# Mutating a nanobody against a Eubacterium DUF5301 protein

The target was a DUF5301 domain-containing protein from Eubacterium.

Target sequence: MTLFACGKKANPIILPQSSDVVSVDVIDGENTVNSSDKTWIDEVISGLSDSKQTNRESVQDSPHVNDYIRIEINSQTEKTTVFVYKDKGKFYIEQPYNGIYIIDSDLYKMFWELY

Starting nanobody, numbered sequentially along the chain: QVQLQESGGGLVQAGDSLRLSCTTSGSSTLFSDMGWFRQAPGEEREFGASIKLGGKPDYADSVKGRFTISRDNAKNTVYLQMNSLKAEDTAVYYCAAKAATLRATGGTFDYWGQGTQVTVSS

In silico complex, binder last:
Amino acid sequence: MTLFACGKKANPIILPQSSDVVSVDVIDGENTVNSSDKTWIDEVISGLSDSKQTNRESVQDSPHVNDYIRIEINSQTEKTTVFVYKDKGKFYIEQPYNGIYIIDSDLYKMFWELY
Amino acid sequence: QVQLQESGGGLVQAGDSLRLSCTTSGSSTLFSDMGWFRQAPGEEREFGASIKLGGKPDYADSVKGRFTISRDNAKNTVYLQMNSLKAEDTAVYYCAAKAATLRATGGTFDYWGQGTQVTVSS
Repeated sequence: MTLFACGKKANPIILPQSSDVVSVDVIDGENTVNSSDKTWIDEVISGLSDSKQTNRESVQDSPHVNDYIRIEINSQTEKTTVFVYKDKGKFYIEQPYNGIYIIDSDLYKMFWELY
Repeated sequence: QVQLQESGGGLVQAGDSLRLSCTTSGSSTLFSDMGWFRQAPGEEREFGASIKLGGKPDYADSVKGRFTISRDNAKNTVYLQMNSLKAEDTAVYYCAAKAATLRATGGTFDYWGQGTQVTVSS
């Protein structure tokens, strides 16, 4: 089987405006850290928004790697879920059934540093 | 505008216990790490202990087993419980904090208190 799915690029990442975000949960396994720090939330949303689409499809409920961080972005009316992980030396975010996106190591490390 | 205020230092005898507290104020800054460093006269400041927002502690070998770091995020406070104190623990103890940020800092603590003196007499 070829390694490439020659499909379309991922859909645009779906994120709330940072001004609408009440808090963010950062979840590593059973551990949860919650923050309402507006400066940090702005950095999170900005960093996630700067991600780059890939041609890889998200066709699963969670990433196919053993080690990932689940981010839940809580607005007043809805919750947005993003997964963050490292795979083969590169750093990704994934929105289930929406897309897989490349991010900088700095964003990945910012979440990892909490733990 | 961020201020770190230490308390709980003092003069004690070898074998005694002492609990330091450090409270942050003046900002809602998210600190990924909070901790304690110490500096004895004529020596370089050295790492003592730190604790992540998620609760994972880290200790210097010289204090492991005797000191316990803990953190109350609701009160923006970090504590250092120091048991079985020795004369060698005499130092100024500095509270330190590292903001969670996209800027790469190399693990550097960016915020520092003014220090509290701990003196252990034998």

All structures and effects described here were computed, not measured, and remain unverified predictions.

## Round 1: L53→R

With L53→R introduced in CDR2, the binder's predicted affinity held steady. Arginine lay against target V33 just as leucine had, and binder L30 picked up a contact with target L114. The new charge found no partner, and the starting design remained the baseline.

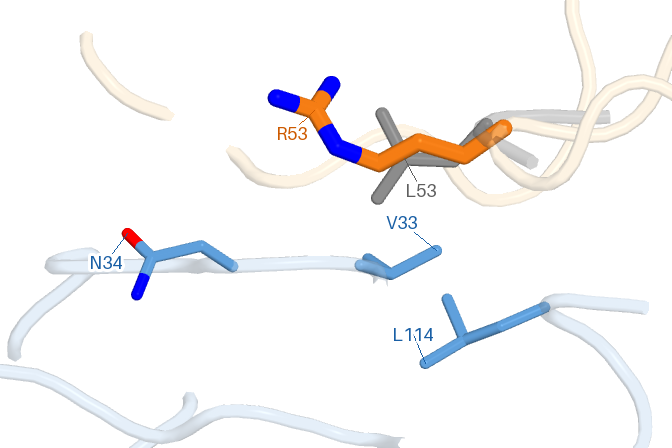
L53→R beside target V33, N34 and L114, with the old side chain gray, the new one orange and target residues blue. Throughout, dashed lines are the polar contacts of just the one model drawn; the text counts only contacts that most of the models share.

## Round 2: L30→P

Relative to the baseline, L30→P in CDR1 made the modelled interaction weaker. Leucine had rested on target S35, D37 and W40, with a backbone hydrogen bond to D37, whereas the variant could not be placed reliably. Proline lacks an amide hydrogen and restricts the backbone, either of which could have upset that arrangement. It was dropped.

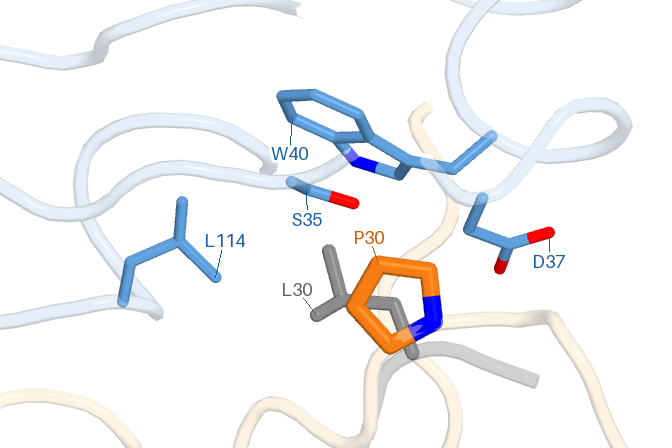
L30→P laid onto the baseline pose, near target S35, D37 and W40.

## Round 3: S32→D and G54→R

When S32→D and G54→R were introduced, the predicted complex was far weaker. In CDR1, S32 had only grazed target E113 and L114, while G54 in CDR2 had hydrogen-bonded to L114, backbone to backbone. No convincing binding mode emerged. Aspartate may have been repelled by E113, or arginine may have crowded the backbone pairing. Neither was kept.

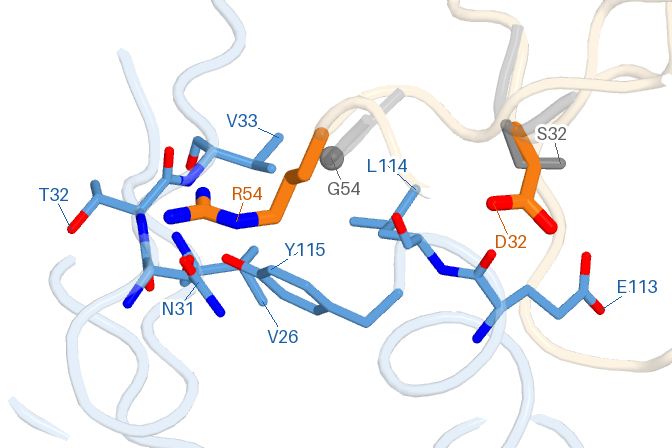
S32→D and G54→R laid onto the baseline pose, near target V33, E113 and L114.

## Round 4: L102→I

The L102→I variant gained predicted affinity. This CDR3 residue kept its backbone hydrogen bond to target E43 and its packing against E43 and L107, but traded M110 for D106. Binder T29 also gained a backbone hydrogen bond to target D37. Branching closer to the backbone may have suited this helical surface, although the contacts changed only modestly. The variant became the baseline.

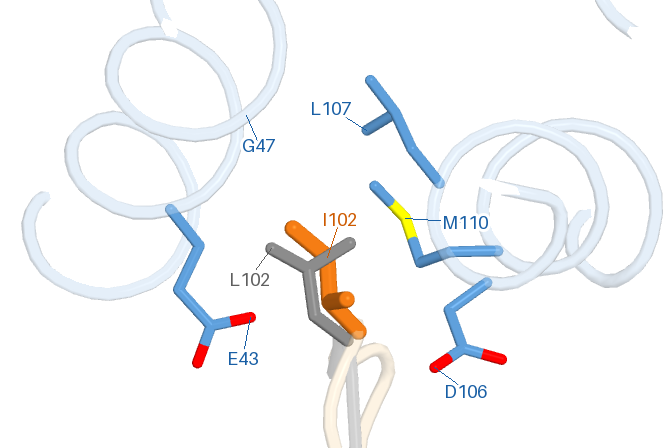
L102→I among target E43, D106, L107 and M110.

## Round 5: T101→S and T105→V

Together, T101→S and T105→V in CDR3 favored binding in the prediction. Serine preserved threonine's hydrogen bond to target E43. T105 had made no lasting contact, but valine settled against target D106, K109 and M110. Binder G106 gained a backbone hydrogen bond to target E113, while T29 lost its bond to D37.

Replacing a hydroxyl with a methyl plausibly helped position 105 lie against methionine and the aliphatic part of lysine, but neither mutation was tested alone. Both were carried forward.

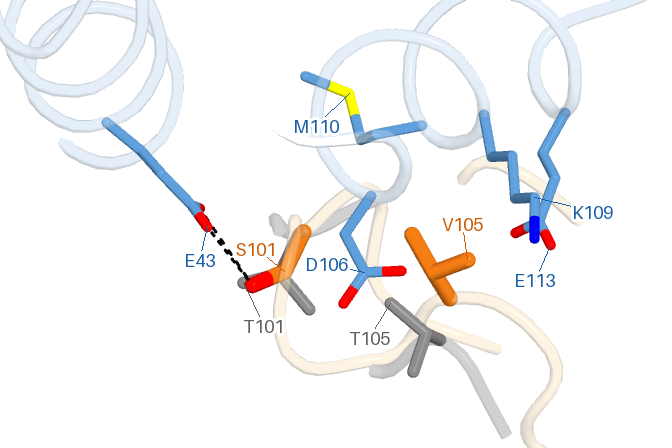
T101→S and T105→V with target E43, D106, K109 and M110.

## Round 6: S28→K

With S28→K introduced in CDR1, the computed affinity fell. In the baseline, serine hydrogen-bonded to target D37. Lysine merely brushed D37 and W40, forming no salt bridge despite its complementary charge. New hydrogen bonds from binder T29 to target D37, and between the backbones of binder L53 and target L114, apparently did not compensate. S28 stayed.

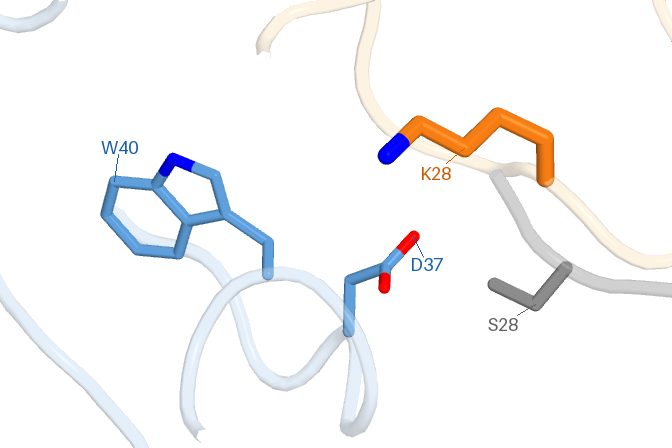
S28→K beside target D37 and W40.

## Round 7: K98→H and R103→Y

Compared with the baseline, K98→H and R103→Y in CDR3 weakened the predicted interaction. K98 had formed a salt bridge with target E113, which the shorter, mostly neutral histidine scarcely reached. Tyrosine packed against target E43, where arginine had hardly made contact, but binder I102 lost E43 packing and V105 came away from target D106 and K109. The missing salt bridge was a likely cause, though not an isolated one. The pair was discarded.

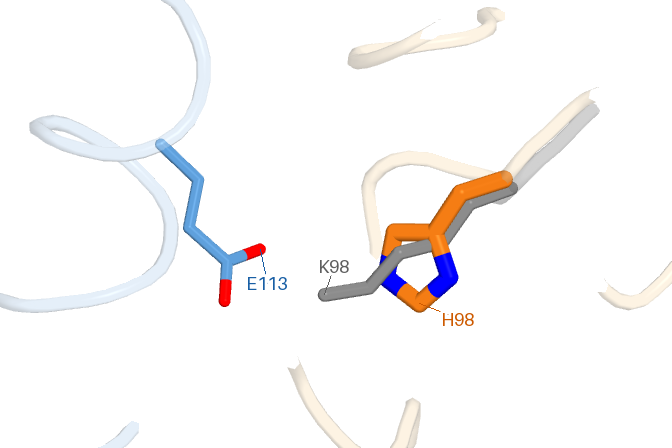
K98→H beside target E113.

## Round 8: G54→E and S101→A

When G54→E and S101→A were introduced, the modelled complex was much weaker and had no dependable pose. Alanine removed the hydroxyl that had bonded to target E43. Glutamate added bulk and charge where glycine had paired with the backbone of target L114. Either could have been responsible, although this echoed round 3, which also replaced G54. The baseline stood.

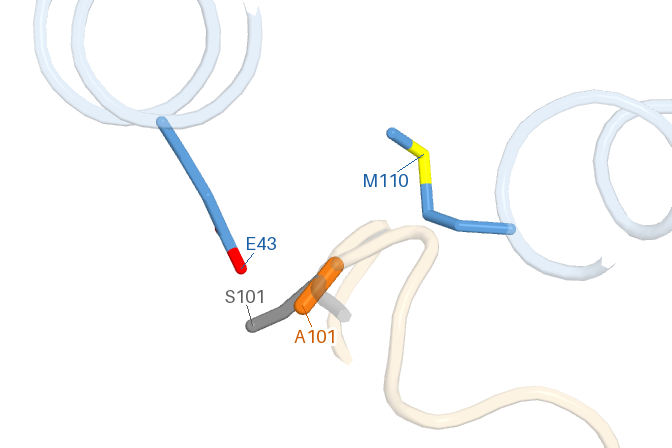
S101→A laid onto the baseline pose, near target E43 and M110.

## Round 9: G106→E

The G106→E variant lost predicted affinity. In CDR3, glycine's backbone hydrogen bond to target E113 gave way to a carboxylate close to that same acidic residue. Binder K98 lost its salt bridge to E113, K52 its packing on target L114, and S28 its bond to target D37, although L30 regained a backbone bond there. Charge repulsion probably contributed, perhaps along with the simple addition of a side chain. Glycine was retained.

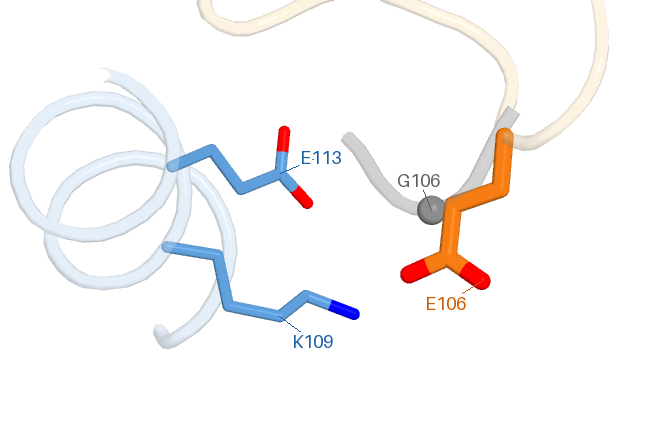
G106→E near target K109 and E113.

## Round 10: G106→S

G106→S was predicted to disfavor binding. Serine made no stable target contact, and both the backbone bond and the K98 salt bridge to target E113 disappeared. Binder S28 and V105 also lost contacts with target D37 and D106, respectively, while L30 gained a backbone bond to D37 and L53 engaged target L114.

Since even a small neutral residue disrupted the E113 contacts, the loop probably needed glycine's compactness or backbone freedom. The baseline was unchanged.

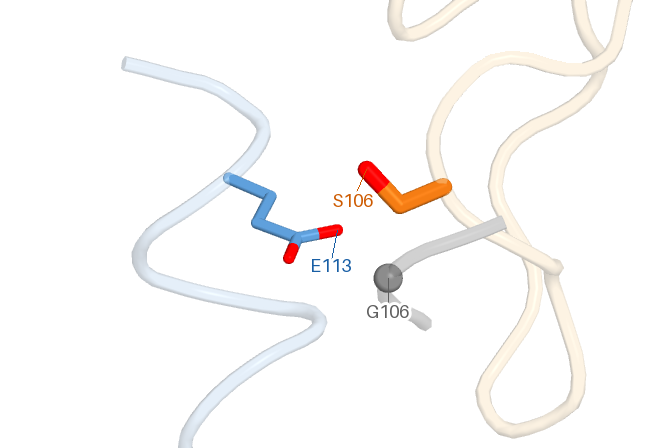
G106→S beside target E113.

## Round 11: L53→F and S101→T

With L53→F and S101→T introduced, the expected affinity stayed about the same. Phenylalanine extended leucine's contact with target V33 to include N34 and L114. Threonine touched target E43 without serine's hydrogen bond, and binder I102 lost the contact with target M110 that it had in the baseline. Gains and losses may have cancelled, or each may have mattered little. Neither mutation was adopted.

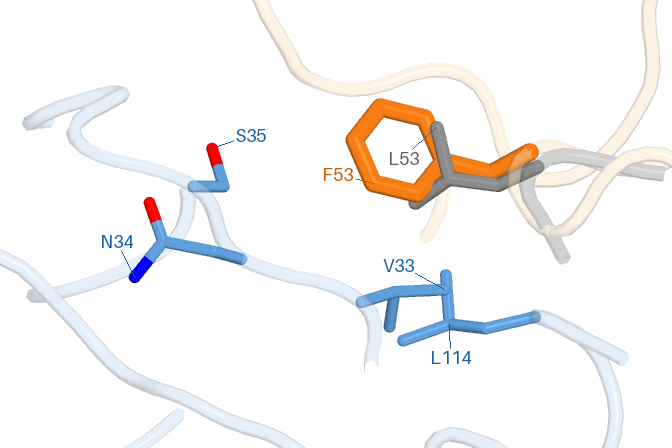
L53→F against target V33, N34 and L114.

## Round 12: S28→T and L30→Y

Relative to the baseline, S28→T and L30→Y made the computed interaction far weaker. Threonine lost serine's hydrogen bond to target D37 and was left just within reach of it. Tyrosine met the same target residues as leucine, S35, D37 and W40. The ring may have fitted poorly, but the contacts did not explain so large a drop. Both were set aside.

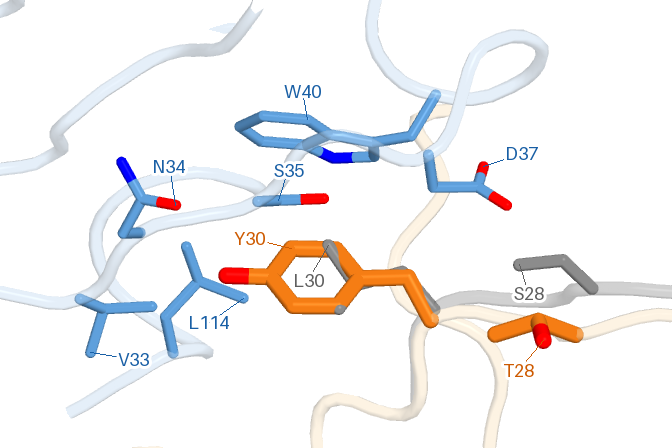
S28→T and L30→Y near target S35, D37 and W40.

## Round 13: G54→L

When G54→L was introduced, the predicted complex was weaker. Leucine reached target N31, V33 and Y115, but the backbone hydrogen bond to L114 was gone. Binder K52 lost its packing on L114 as L53 gained it, and the bond to target D37 passed from S28 to the L30 backbone.

Together with rounds 3 and 8, this suggested that a large side chain at 54, charged or hydrophobic, interfered with the close backbone approach. G54 was kept.

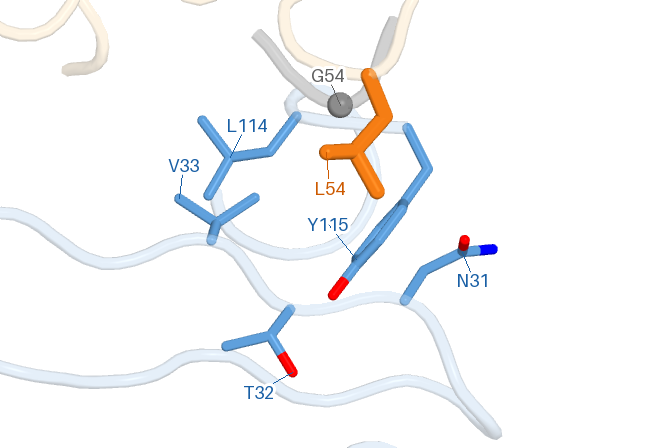
G54→L among target N31, V33, L114 and Y115.

## Round 14: I102→L and R103→W

The variant carrying I102→L and R103→W roughly kept its predicted affinity. Leucine held the backbone bond to target E43 and the contacts with D106, L107 and M110, losing only the packing on E43. Tryptophan, like arginine, only skimmed E43, and binder A100 gained a backbone hydrogen bond to target W40. Isoleucine's earlier advantage may therefore have depended on context, or been offset here. The baseline stayed.

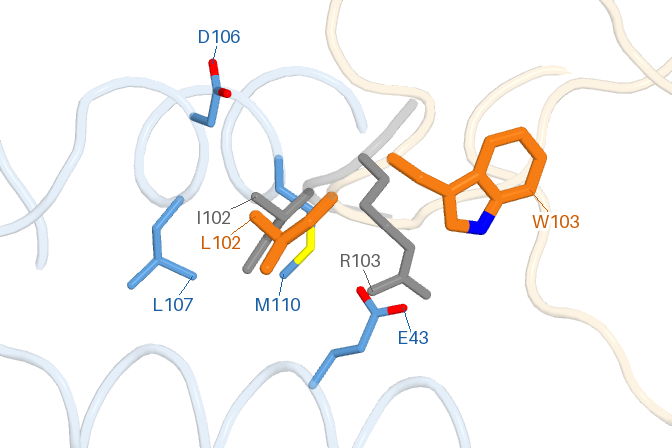
I102→L and R103→W near target E43, D106, L107 and M110.

## Round 15: K52→H

K52→H in CDR2 strongly disfavored binding in the model. Lysine had stretched along target L114 and Y115 and hydrogen-bonded to the backbone of E113. With histidine, the binder had no well-defined position. A short ring probably could not reproduce lysine's combination of a flexible aliphatic stem and a charged donor at the tip. K52 remained.

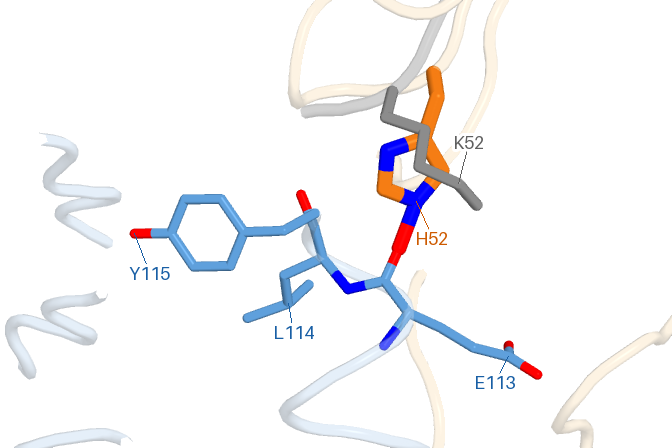
K52→H beside target E113, L114 and Y115.

## Round 16: L53→A

With L53→A introduced, the predicted affinity rose. Alanine still touched target V33, and now also packed against L114 and hydrogen-bonded to its backbone. Binder L30 gained contact with L114 and exchanged its packing on target D37 for a backbone bond, while S28 lost its bond to D37.

Arginine and phenylalanine had brought no net benefit here, so the smaller side chain probably helped by letting CDR2 settle closer to the target. This variant became the baseline.

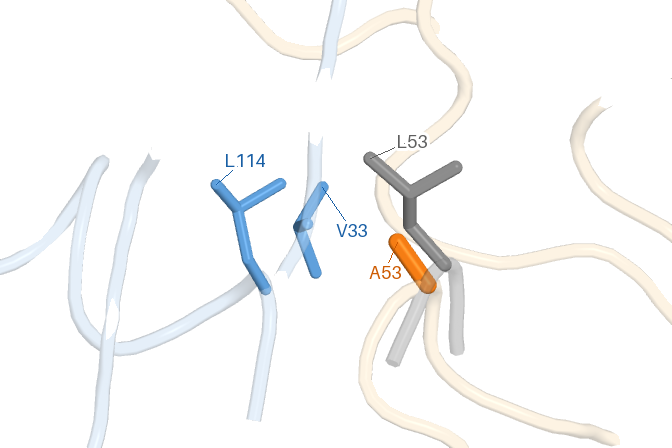
L53→A against target V33 and L114.

## Round 17: I102→V

Against that baseline, I102→V left the modelled interaction neither stronger nor weaker. Valine kept the backbone hydrogen bond to target E43 and the packing on E43, D106, L107 and M110. Isoleucine's extra carbon thus seemed dispensable, but with nothing gained, I102 was retained.

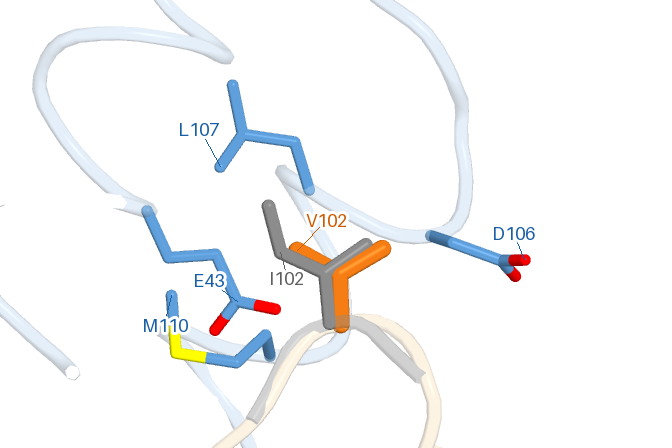
I102→V among target E43, D106, L107 and M110.

## Round 18: L30→W and A100→M

When L30→W and A100→M were introduced, the predicted complex was far weaker. Tryptophan spread over target V33, S35, D37 and W40, but lost leucine's L114 contact and backbone bond to D37. In CDR3, methionine packed against target W40, M110 and L114, where alanine had only grazed W40 and L114. Binder A53 lost its hold on L114, and V105 its contact with target D106.

Both larger residues lay against W40 and may have propped the interface apart, though their effects could not be separated. Neither was kept.

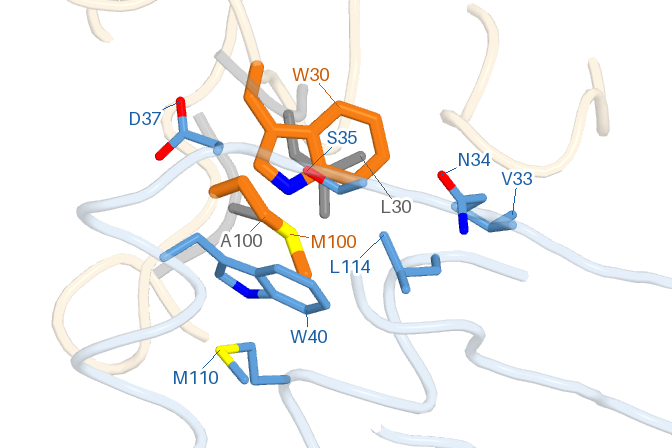
L30→W and A100→M near target V33, W40, M110 and L114.

## What this target wants from a binder

The best design came from round 16 and carried L53→A, T101→S, L102→I and T105→V. It had a confidently modelled interface and was predicted to bind far better than the starting nanobody.

Final sequence: QVQLQESGGGLVQAGDSLRLSCTTSGSSTLFSDMGWFRQAPGEEREFGASIKAGGKPDYADSVKGRFTISRDNAKNTVYLQMNSLKAEDTAVYYCAAKAASIRAVGGTFDYWGQGTQVTVSS

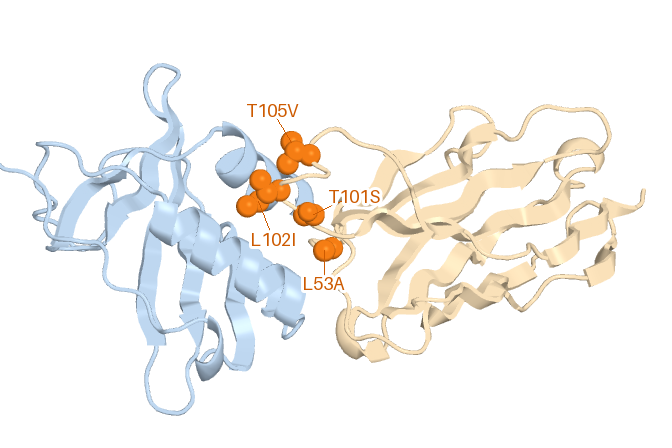
The final complex, with the target pale blue, the binder pale orange and side chains that differ from the start as orange spheres.

The predictions favored a close approach to the target's E113–Y115 segment. On the binder, that meant alanine at 53 and glycine at 54 for backbone pairing with L114, a long lysine at 52, and K98 and G106 engaging E113 through a salt bridge and a backbone bond.

Against target E43 and the D106–M110 helical face, they favored a branched aliphatic residue at binder position 102, with isoleucine and valine comparable, and the combination of a small hydroxyl at 101 with valine at 105. In CDR1, leucine at 30 suited the surface formed by target S35, W40 and L114. Serine fared better than lysine at 28, although its bond to D37 proved dispensable.

The predictions argued against replacing G54 or G106, substituting histidine for K52, and putting proline at 30. Aromatic residues at 30, histidine at 98 and methionine at 100 were also suspect, though seen only in paired mutations. Added bulk often made new contacts without improving predicted binding, while compact residues that preserved the backbone hydrogen bonds generally fared better.